Biochemist: The target is a fucolectin tachylectin-4 pentraxin-1 domain-containing protein from Mytilus, possibly just one domain of it. The binder is an antibody Fv.

The target sequence is: MDFVNSTKQTQILQDVLVKNCQGRKSEKCVEDVAHKKPTGQSSTYSPTAQYNSSHGVDRLIPSGIVYMVVTNRERNPFWWVNLGREYLVERVEIWNRKDCSSCAERTRNMDVTVGPTLNEMKLCAHYKGPSQTGEHLVLGCTKRMRGRYVKLQIQRTDYLNFLEVKVFALKTCSN

The starting heavy and light chains are: VH: QVQLVQSGAEVKKPGASVKVSCKAFGYTFTDHSIHWVRQAPGQGLEWVGWIRPDDGDTNYAQKFQGRVTMTRDTSISTAYMELSRLRSDDTAVYYCARTNSSYDAFDIWGQGTMVTVSS VL: DIQMTQSPSSVSASVGDRVTIACRASESVFNFLNWYQQRPGKAPQLLIYAANKLYSGVPSRFSGSGSGTDFTLTINSLQPEDFATYYCQQPISRFTTFGGGTKLEIK

The predicted pose of the binder on its target:
Amino acid sequence: MDFVNSTKQTQILQDVLVKNCQGRKSEKCVEDVAHKKPTGQSSTYSPTAQYNSSHGVDRLIPSGIVYMVVTNRERNPFWWVNLGREYLVERVEIWNRKDCSSCAERTRNMDVTVGPTLNEMKLCAHYKGPSQTGEHLVLGCTKRMRGRYVKLQIQRTDYLNFLEVKVFALKTCSN
Amino acid sequence: QVQLVQSGAEVKKPGASVKVSCKAFGYTFTDHSIHWVRQAPGQGLEWVGWIRPDDGDTNYAQKFQGRVTMTRDTSISTAYMELSRLRSDDTAVYYCARTNSSYDAFDIWGQGTMVTVSS
Amino acid sequence: DIQMTQSPSSVSASVGDRVTIACRASESVFNFLNWYQQRPGKAPQLLIYAANKLYSGVPSRFSGSGSGTDFTLTINSLQPEDFATYYCQQPISRFTTFGGGTKLEIK
Repeated sequence: MDFVNSTKQTQILQDVLVKNCQGRKSEKCVEDVAHKKPTGQSSTYSPTAQYNSSHGVDRLIPSGIVYMVVTNRERNPFWWVNLGREYLVERVEIWNRKDCSSCAERTRNMDVTVGPTLNEMKLCAHYKGPSQTGEHLVLGCTKRMRGRYVKLQIQRTDYLNFLEVKVFALKTCSN
Repeated sequence: QVQLVQSGAEVKKPGASVKVSCKAFGYTFTDHSIHWVRQAPGQGLEWVGWIRPDDGDTNYAQKFQGRVTMTRDTSISTAYMELSRLRSDDTAVYYCARTNSSYDAFDIWGQGTMVTVSS
Repeated sequence: DIQMTQSPSSVSASVGDRVTIACRASESVFNFLNWYQQRPGKAPQLLIYAANKLYSGVPSRFSGSGSGTDFTLTINSLQPEDFATYYCQQPISRFTTFGGGTKLEIK
């Protein structure tokens, strides 16, 4: 089955923002800061090498054999990324799985939270859903939020599953 | 030289309110959350809540929701915790502590403020 | 909420002894587990963070281990200043919690 990558807007934004910081004085740039950062999740579906939390930030949106984030079925499962330092987070973008329509609908009633530590999180966005197969979600924080952690948590008993997360945050361009 | 200095001991009657201060020295006050933790005589540590000094946002433990108010004055680098409708089981030492997000831990603690609630 | 259970609640030991203190979380806290030392009449002080990393200035006779739900603090060759109460803490949930404490007494 061919999955159409509909992340064109996100890919263009990522390329433009990262490269446009050069040569502009005092301009603030928004870029993905989550790539290959440390992650965790509430549980990991077996086999764990295929479904662990690190697949959420590896920038692989697959068209074949699928490695992705999948928890076990549990109450209010979650996934988080540690950005390494505090950023002003603007939005979070999520790519849903492409291989199972009923599984894609598990992405619903989801809170995206941002904070300096996992016990000091504040709501960035709420996504009602359900999501669809291969959907690219663009979830803007109601206001830019300082945080080192970003966490996704569904407010139901189910699996949490998705292909990729990007965290777009403000970075001050140098002179 | 990084430290948190708290206000002095308080004796209160049931039904009153108390406001404890926590002044920060030697670091940028707005860069770190301040947590409040209490310890009743002979008991363990109990978390009360936190305040972010940069925007004044707060989060309180369920037990204290509706009775506690945390505020700050960034011009004098001071956080405050006010506890209202005091009861005898609110008798405790109240500590403020700074979060260091690099450690996910409370790396600096105030000396504590004894609050005694008795009739 | 994540409940933190410490054992034992107290332990008697002599200078020079090796002591271990256990902390168990009701659900995984990964490596997000801190240890604090509280001497009588003093505020708590950070001892270990991230399960096994010593805070600045903490003597190497202290060590932490564990991950997930089961954690241990070990003190090798006790010194007089180590007689205190020790608390574990998880900083991962919205409502941070402490263990009930372990009082380490001389003799």

Where does the antibody sit?

Structural biologist: On the target loop from Pro116 to Met121 and on nearby strands, which supply aromatic Phe78, Trp80 and Tyr149 and basic Lys122, Arg146 and Arg148. Numbering runs sequentially along each chain, without an antibody scheme. All the structures and binding changes here are computed predictions, and none is an experimental observation.

Biochemist: Each candidate is compared with the incumbent, the best design so far. What does the swap heavy Arg52Leu do?

Structural biologist: Heavy Arg52, in CDR-H2, lies close to two like charges, target Lys122 and Arg146. With leucine, computed binding goes down sharply, and the start remains the incumbent. No reliable pose emerges, so I can only infer that arginine supplies something that outweighs any repulsion.

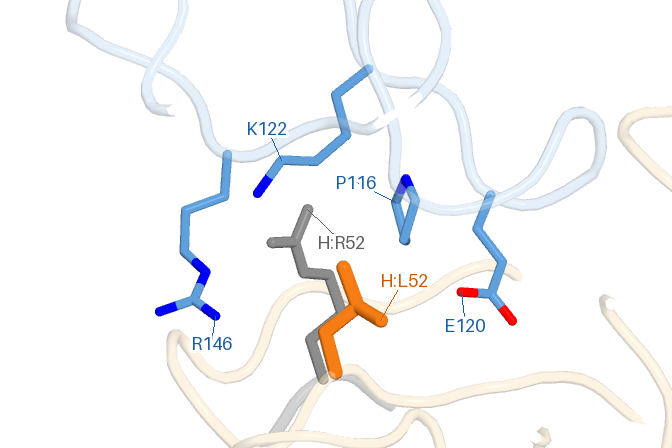
Heavy Arg52Leu is laid onto the earlier pose, with the old side chain gray, the new one orange, and target Pro116, Glu120, Lys122 and Arg146 blue. Each close-up shows one of several predicted models, with close polar atoms joined by dashes; some don't hold up in repeat predictions, and the text doesn't count them.

Biochemist: And reversing the charge, with heavy Arg52Glu?

Structural biologist: That puts an acid where arginine faces those two basic residues. The candidate scores far below the incumbent and cannot be placed with confidence. Pairing nearby charges is apparently not enough here, perhaps because acidic target Glu120 is also close.

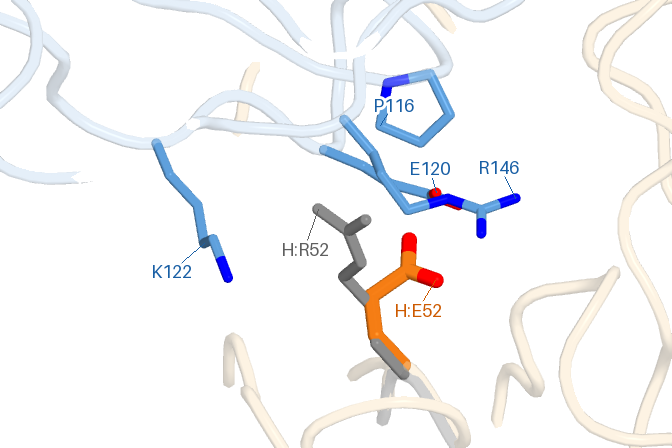
Heavy Arg52Glu is overlaid on the earlier pose beside target Pro116, Glu120, Lys122 and Arg146.

Biochemist: What about light Arg94Ser?

Structural biologist: This CDR-L3 arginine only grazes target Asn119. Computed binding goes down steeply, leaving the pose uncertain. Such a faint contact does not explain the loss.

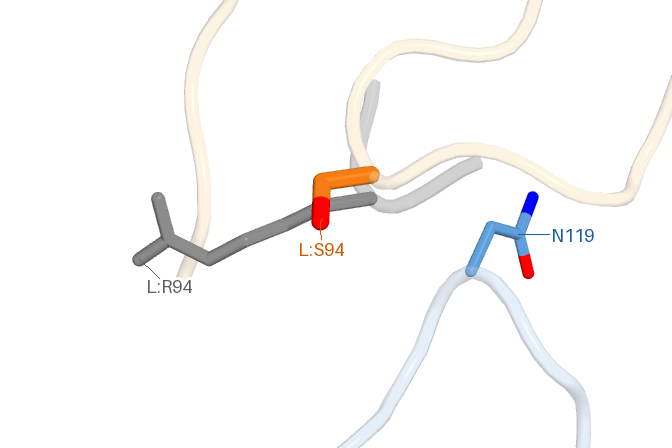
Light Arg94Ser is shown with target Asn119.

Biochemist: How does heavy Asp57Asn fare?

Structural biologist: Heavy Asp57, in CDR-H2, rests against target Lys122 and forms a salt bridge with it. The swap scores below the incumbent, with no dependable structure to inspect. Asparagine is similar in size but neutral, which suggests that the charge matters.

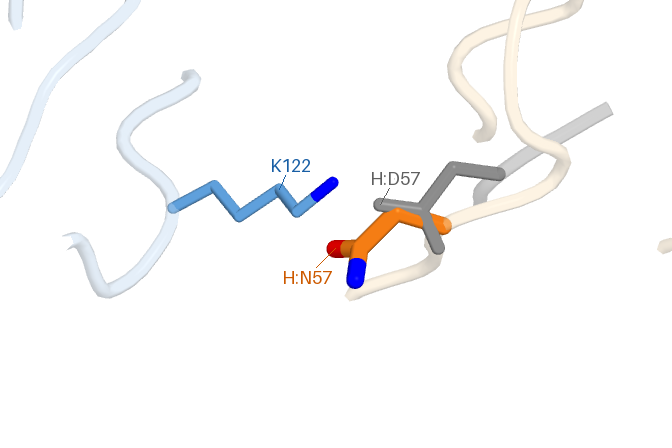
Heavy Asp57Asn appears beside target Lys122.

Biochemist: What happens with light Phe32Pro?

Structural biologist: That CDR-L1 ring nestles against target Trp80, Leu118 and Tyr149. Computed binding goes down a long way, and the new contacts are unclear. Proline probably cannot cover this hydrophobic patch, and it may also distort the binder's loop.

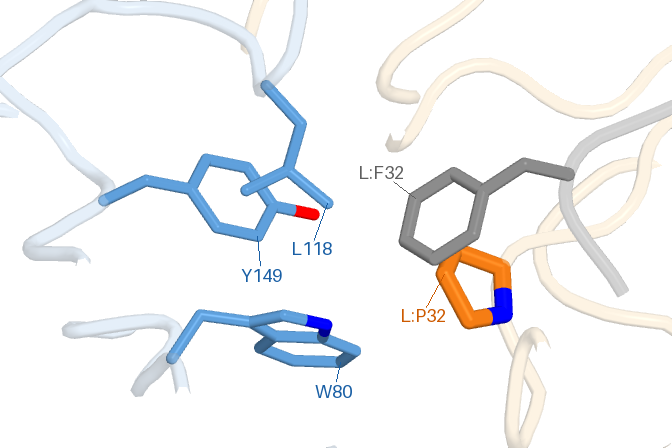
Light Phe32Pro is drawn among target Trp80, Leu118 and Tyr149.

Biochemist: And heavy Ser101Thr?

Structural biologist: Heavy Ser101, in CDR-H3, lies against target Pro116, and its backbone hydrogen-bonds to target Arg148. Threonine scores below the incumbent. There is no trustworthy pose, but the added methyl group may crowd a close fit.

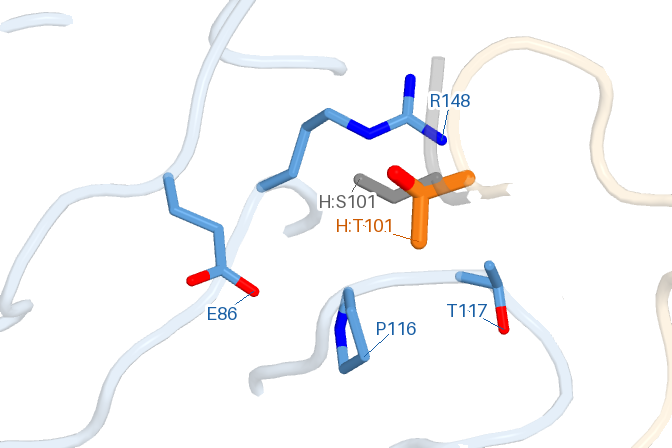
Heavy Ser101Thr is shown with target Glu86, Pro116, Thr117 and Arg148.

Biochemist: What does light Pro91Gly do?

Structural biologist: The proline, in CDR-L3, brushes target Leu118 and Asn119. This candidate scores far below the incumbent, which is still the starting design. Its placement is unresolved. Glycine removes the side chain, so it may leave a gap and loosen the loop.

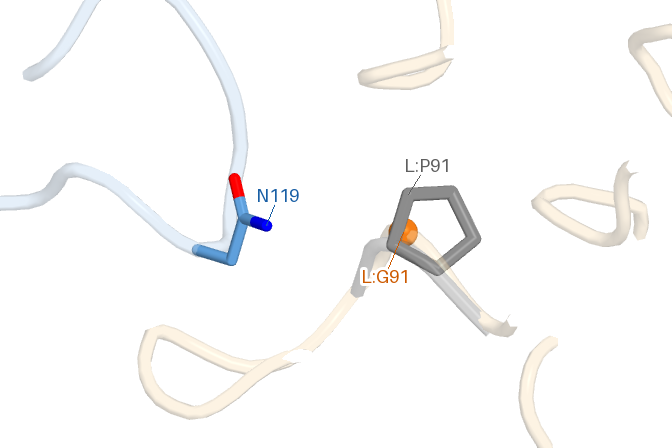
Light Pro91Gly is laid onto the earlier pose near target Asn119.

Biochemist: What about its neighbour, with light Ile92Phe?

Structural biologist: Light Ile92 sits against target Leu118. Computed binding goes up, and this candidate becomes the incumbent. Phenylalanine keeps that contact and also reaches target Phe78, so the larger, aromatic side chain likely covers more of the hydrophobic patch.

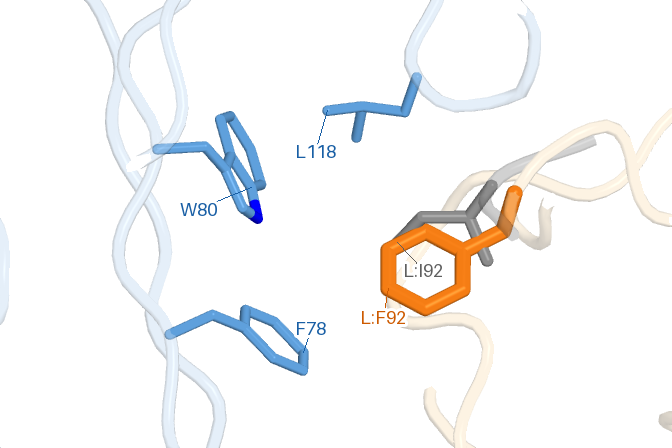
Light Ile92Phe appears with target Phe78, Trp80 and Leu118.

Biochemist: On that background, how does heavy Trp50Arg fare?

Structural biologist: Heavy Trp50, in CDR-H2, presses against target Glu120. The swap sends computed binding far down and is dropped. No convincing pose results. Although arginine could in principle pair with glutamate, the broad ring seems more useful, perhaps for shaping the pocket around it.

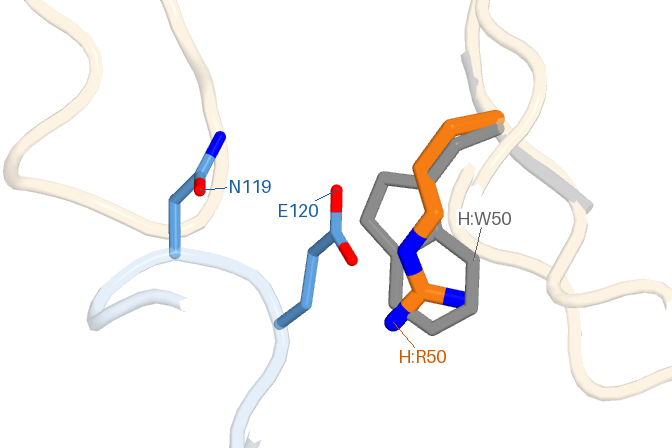
Heavy Trp50Arg is overlaid on the earlier pose with target Asn119 and Glu120.

Biochemist: And heavy Ser102Thr?

Structural biologist: This CDR-H3 serine makes only glancing contact with target Arg148. The candidate scores above the incumbent, so the swap is carried forward with light Ile92Phe. Threonine touches Arg148 just as lightly, and the contacts leave the gain unexplained.

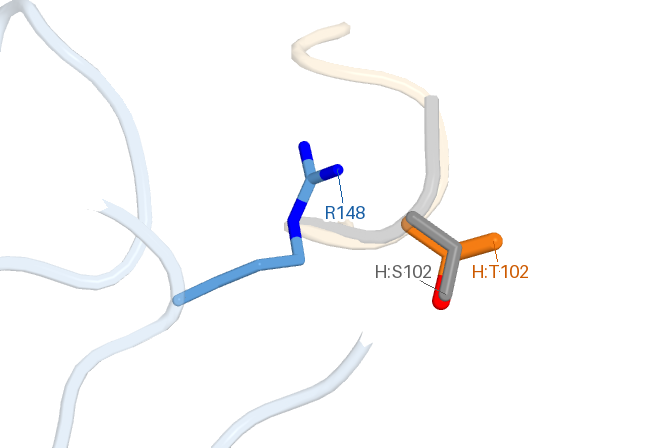
Heavy Ser102Thr is drawn beside target Arg148.

Biochemist: What happens with heavy Arg52Ile?

Structural biologist: In the incumbent, heavy Arg52 leans on target Lys122 despite their shared charge. Isoleucine scores far below it and is set aside. The new side chain scarcely reaches Lys122. Taken with leucine and glutamate, this suggests that the position needs arginine's length and perhaps its hydrogen-bond donors.

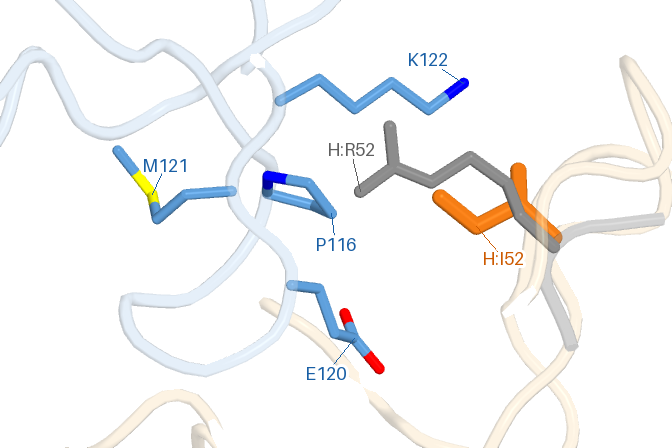
Heavy Arg52Ile is shown with target Pro116, Glu120, Met121 and Lys122.

Biochemist: What does light Phe95Ala do?

Structural biologist: Light Phe95, in CDR-L3, has no consistent contact with the target. Computed binding is essentially unchanged, and the incumbent stays. Alanine makes no stable contact either, so the ring appears to add little to the interface.

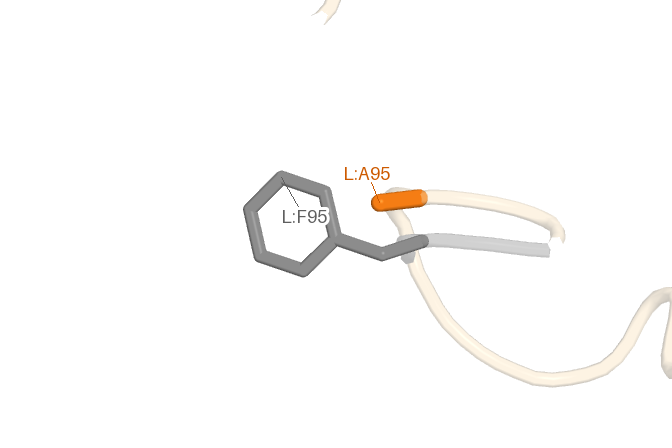
Light Phe95Ala is shown with no target residue near enough to draw.

Biochemist: How about light Pro91Leu?

Structural biologist: The proline now just skims target Asn119. With leucine, computed binding goes up, and the swap joins the incumbent. Leucine settles against Asn119, while the backbones of light Ser93 and Arg94 gain hydrogen bonds to that same residue. It probably fills space and lets the loop sit more favorably, which would fit the loss seen with glycine.

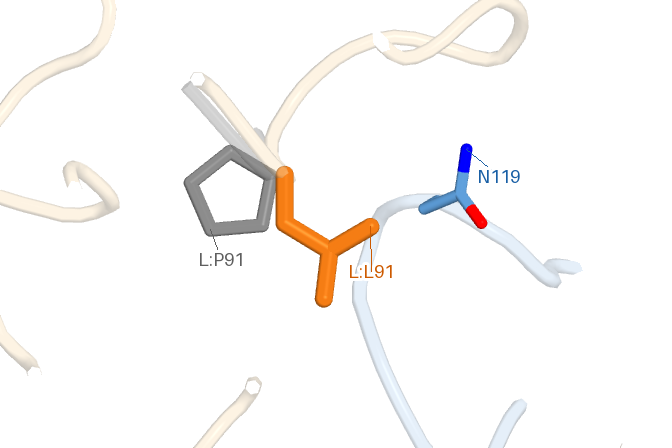
Light Pro91Leu appears next to target Asn119.

Biochemist: And light Phe95Ala with that leucine in place?

Structural biologist: Here light Phe95 has a marginal contact with target Asn119. The candidate scores about level with the incumbent, so phenylalanine is retained. Alanine keeps the faint contact, and light Phe92 gains a backbone-to-backbone hydrogen bond with Asn119, with no evident net benefit.

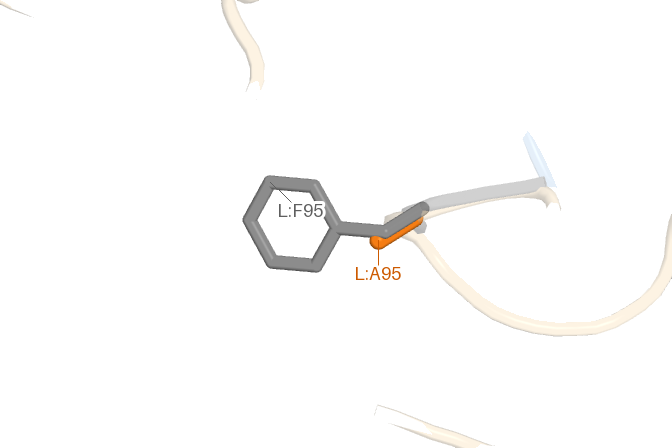
Light Phe95Ala is shown on this background, again with no target residue close enough to draw.

Biochemist: What about light Phe92Leu?

Structural biologist: In the incumbent, light Phe92 spans target Phe78, Trp80 and Leu118. Computed binding goes down, and the swap is not kept. Leucine holds only Leu118. Elsewhere, heavy Ser101 loses its packing against target Glu86, as does light Phe30 against target Trp80. Like isoleucine, leucine seems to lack the reach and flat face needed to engage the target's rings.

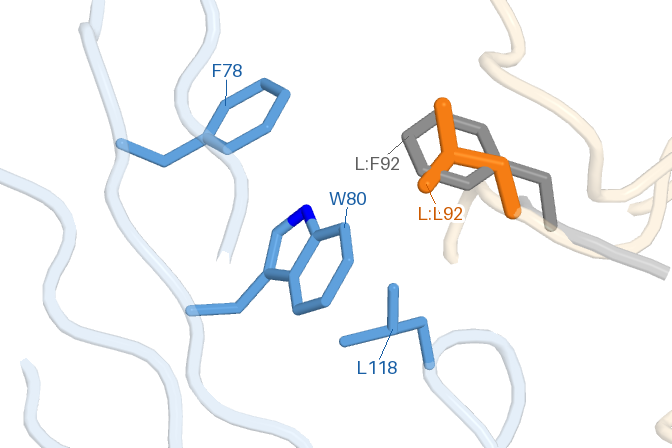
Light Phe92Leu is drawn with target Phe78, Trp80 and Leu118.

Biochemist: Which design comes out on top overall?

Structural biologist: The one carrying heavy Ser102Thr + light Pro91Leu + light Ile92Phe. It scores far above the start, and its interface is predicted with confidence.

Its sequences are: VH: QVQLVQSGAEVKKPGASVKVSCKAFGYTFTDHSIHWVRQAPGQGLEWVGWIRPDDGDTNYAQKFQGRVTMTRDTSISTAYMELSRLRSDDTAVYYCARTNSTYDAFDIWGQGTMVTVSS VL: DIQMTQSPSSVSASVGDRVTIACRASESVFNFLNWYQQRPGKAPQLLIYAANKLYSGVPSRFSGSGSGTDFTLTINSLQPEDFATYYCQQLFSRFTTFGGGTKLEIK

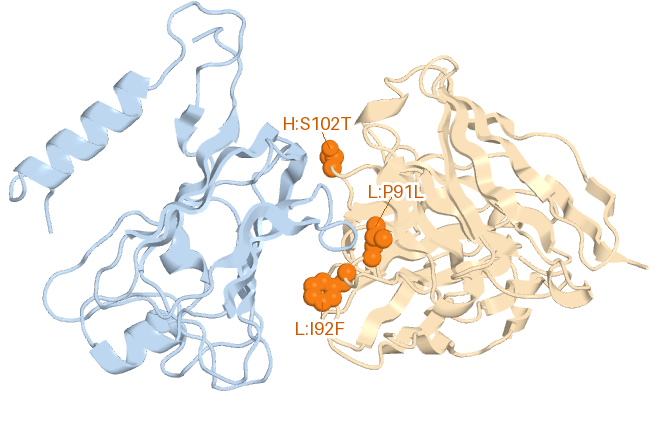
The whole final complex shows the target in pale blue and the binder in pale orange, with side chains that differ from the start as orange spheres.

Biochemist: So what does this target want from a binder?

Structural biologist: The predictions favor aromatic rings over the patch formed by target Phe78, Trp80, Leu118 and Tyr149, supplied by light Phe30, Phe32 and Phe92. At target Asn119, they favor leucine at light 91, accompanied by backbone hydrogen bonds from light Ser93 and Arg94.

In the final model, target Glu120 takes hydrogen bonds from heavy Ser33, His35 and Thr99, none of them varied here, with heavy Trp50 alongside. Heavy Arg52 hydrogen-bonds to its backbone. Acids meet the basic residues: heavy Asp55 and Asp57 pair with target Lys122, and heavy Asp31 with target Arg146. Small, polar heavy Ser101 fits against target Glu86, Pro116 and Arg148, while heavy Asp104 hydrogen-bonds to target Tyr149. Threonine is favored at heavy 102 for unclear reasons.

Biochemist: And what should a designer avoid?

Structural biologist: The predictions disfavor trading away the rings at light 32, light 92 or heavy 50, neutralizing heavy Asp57, branching heavy Ser101, or putting glycine at light 91. They also favor keeping heavy Arg52 despite its positive neighbours. Sparse contact does not make a residue safe to change: light Phe95 tolerates alanine, but serine in place of light Arg94 costs a great deal of computed binding.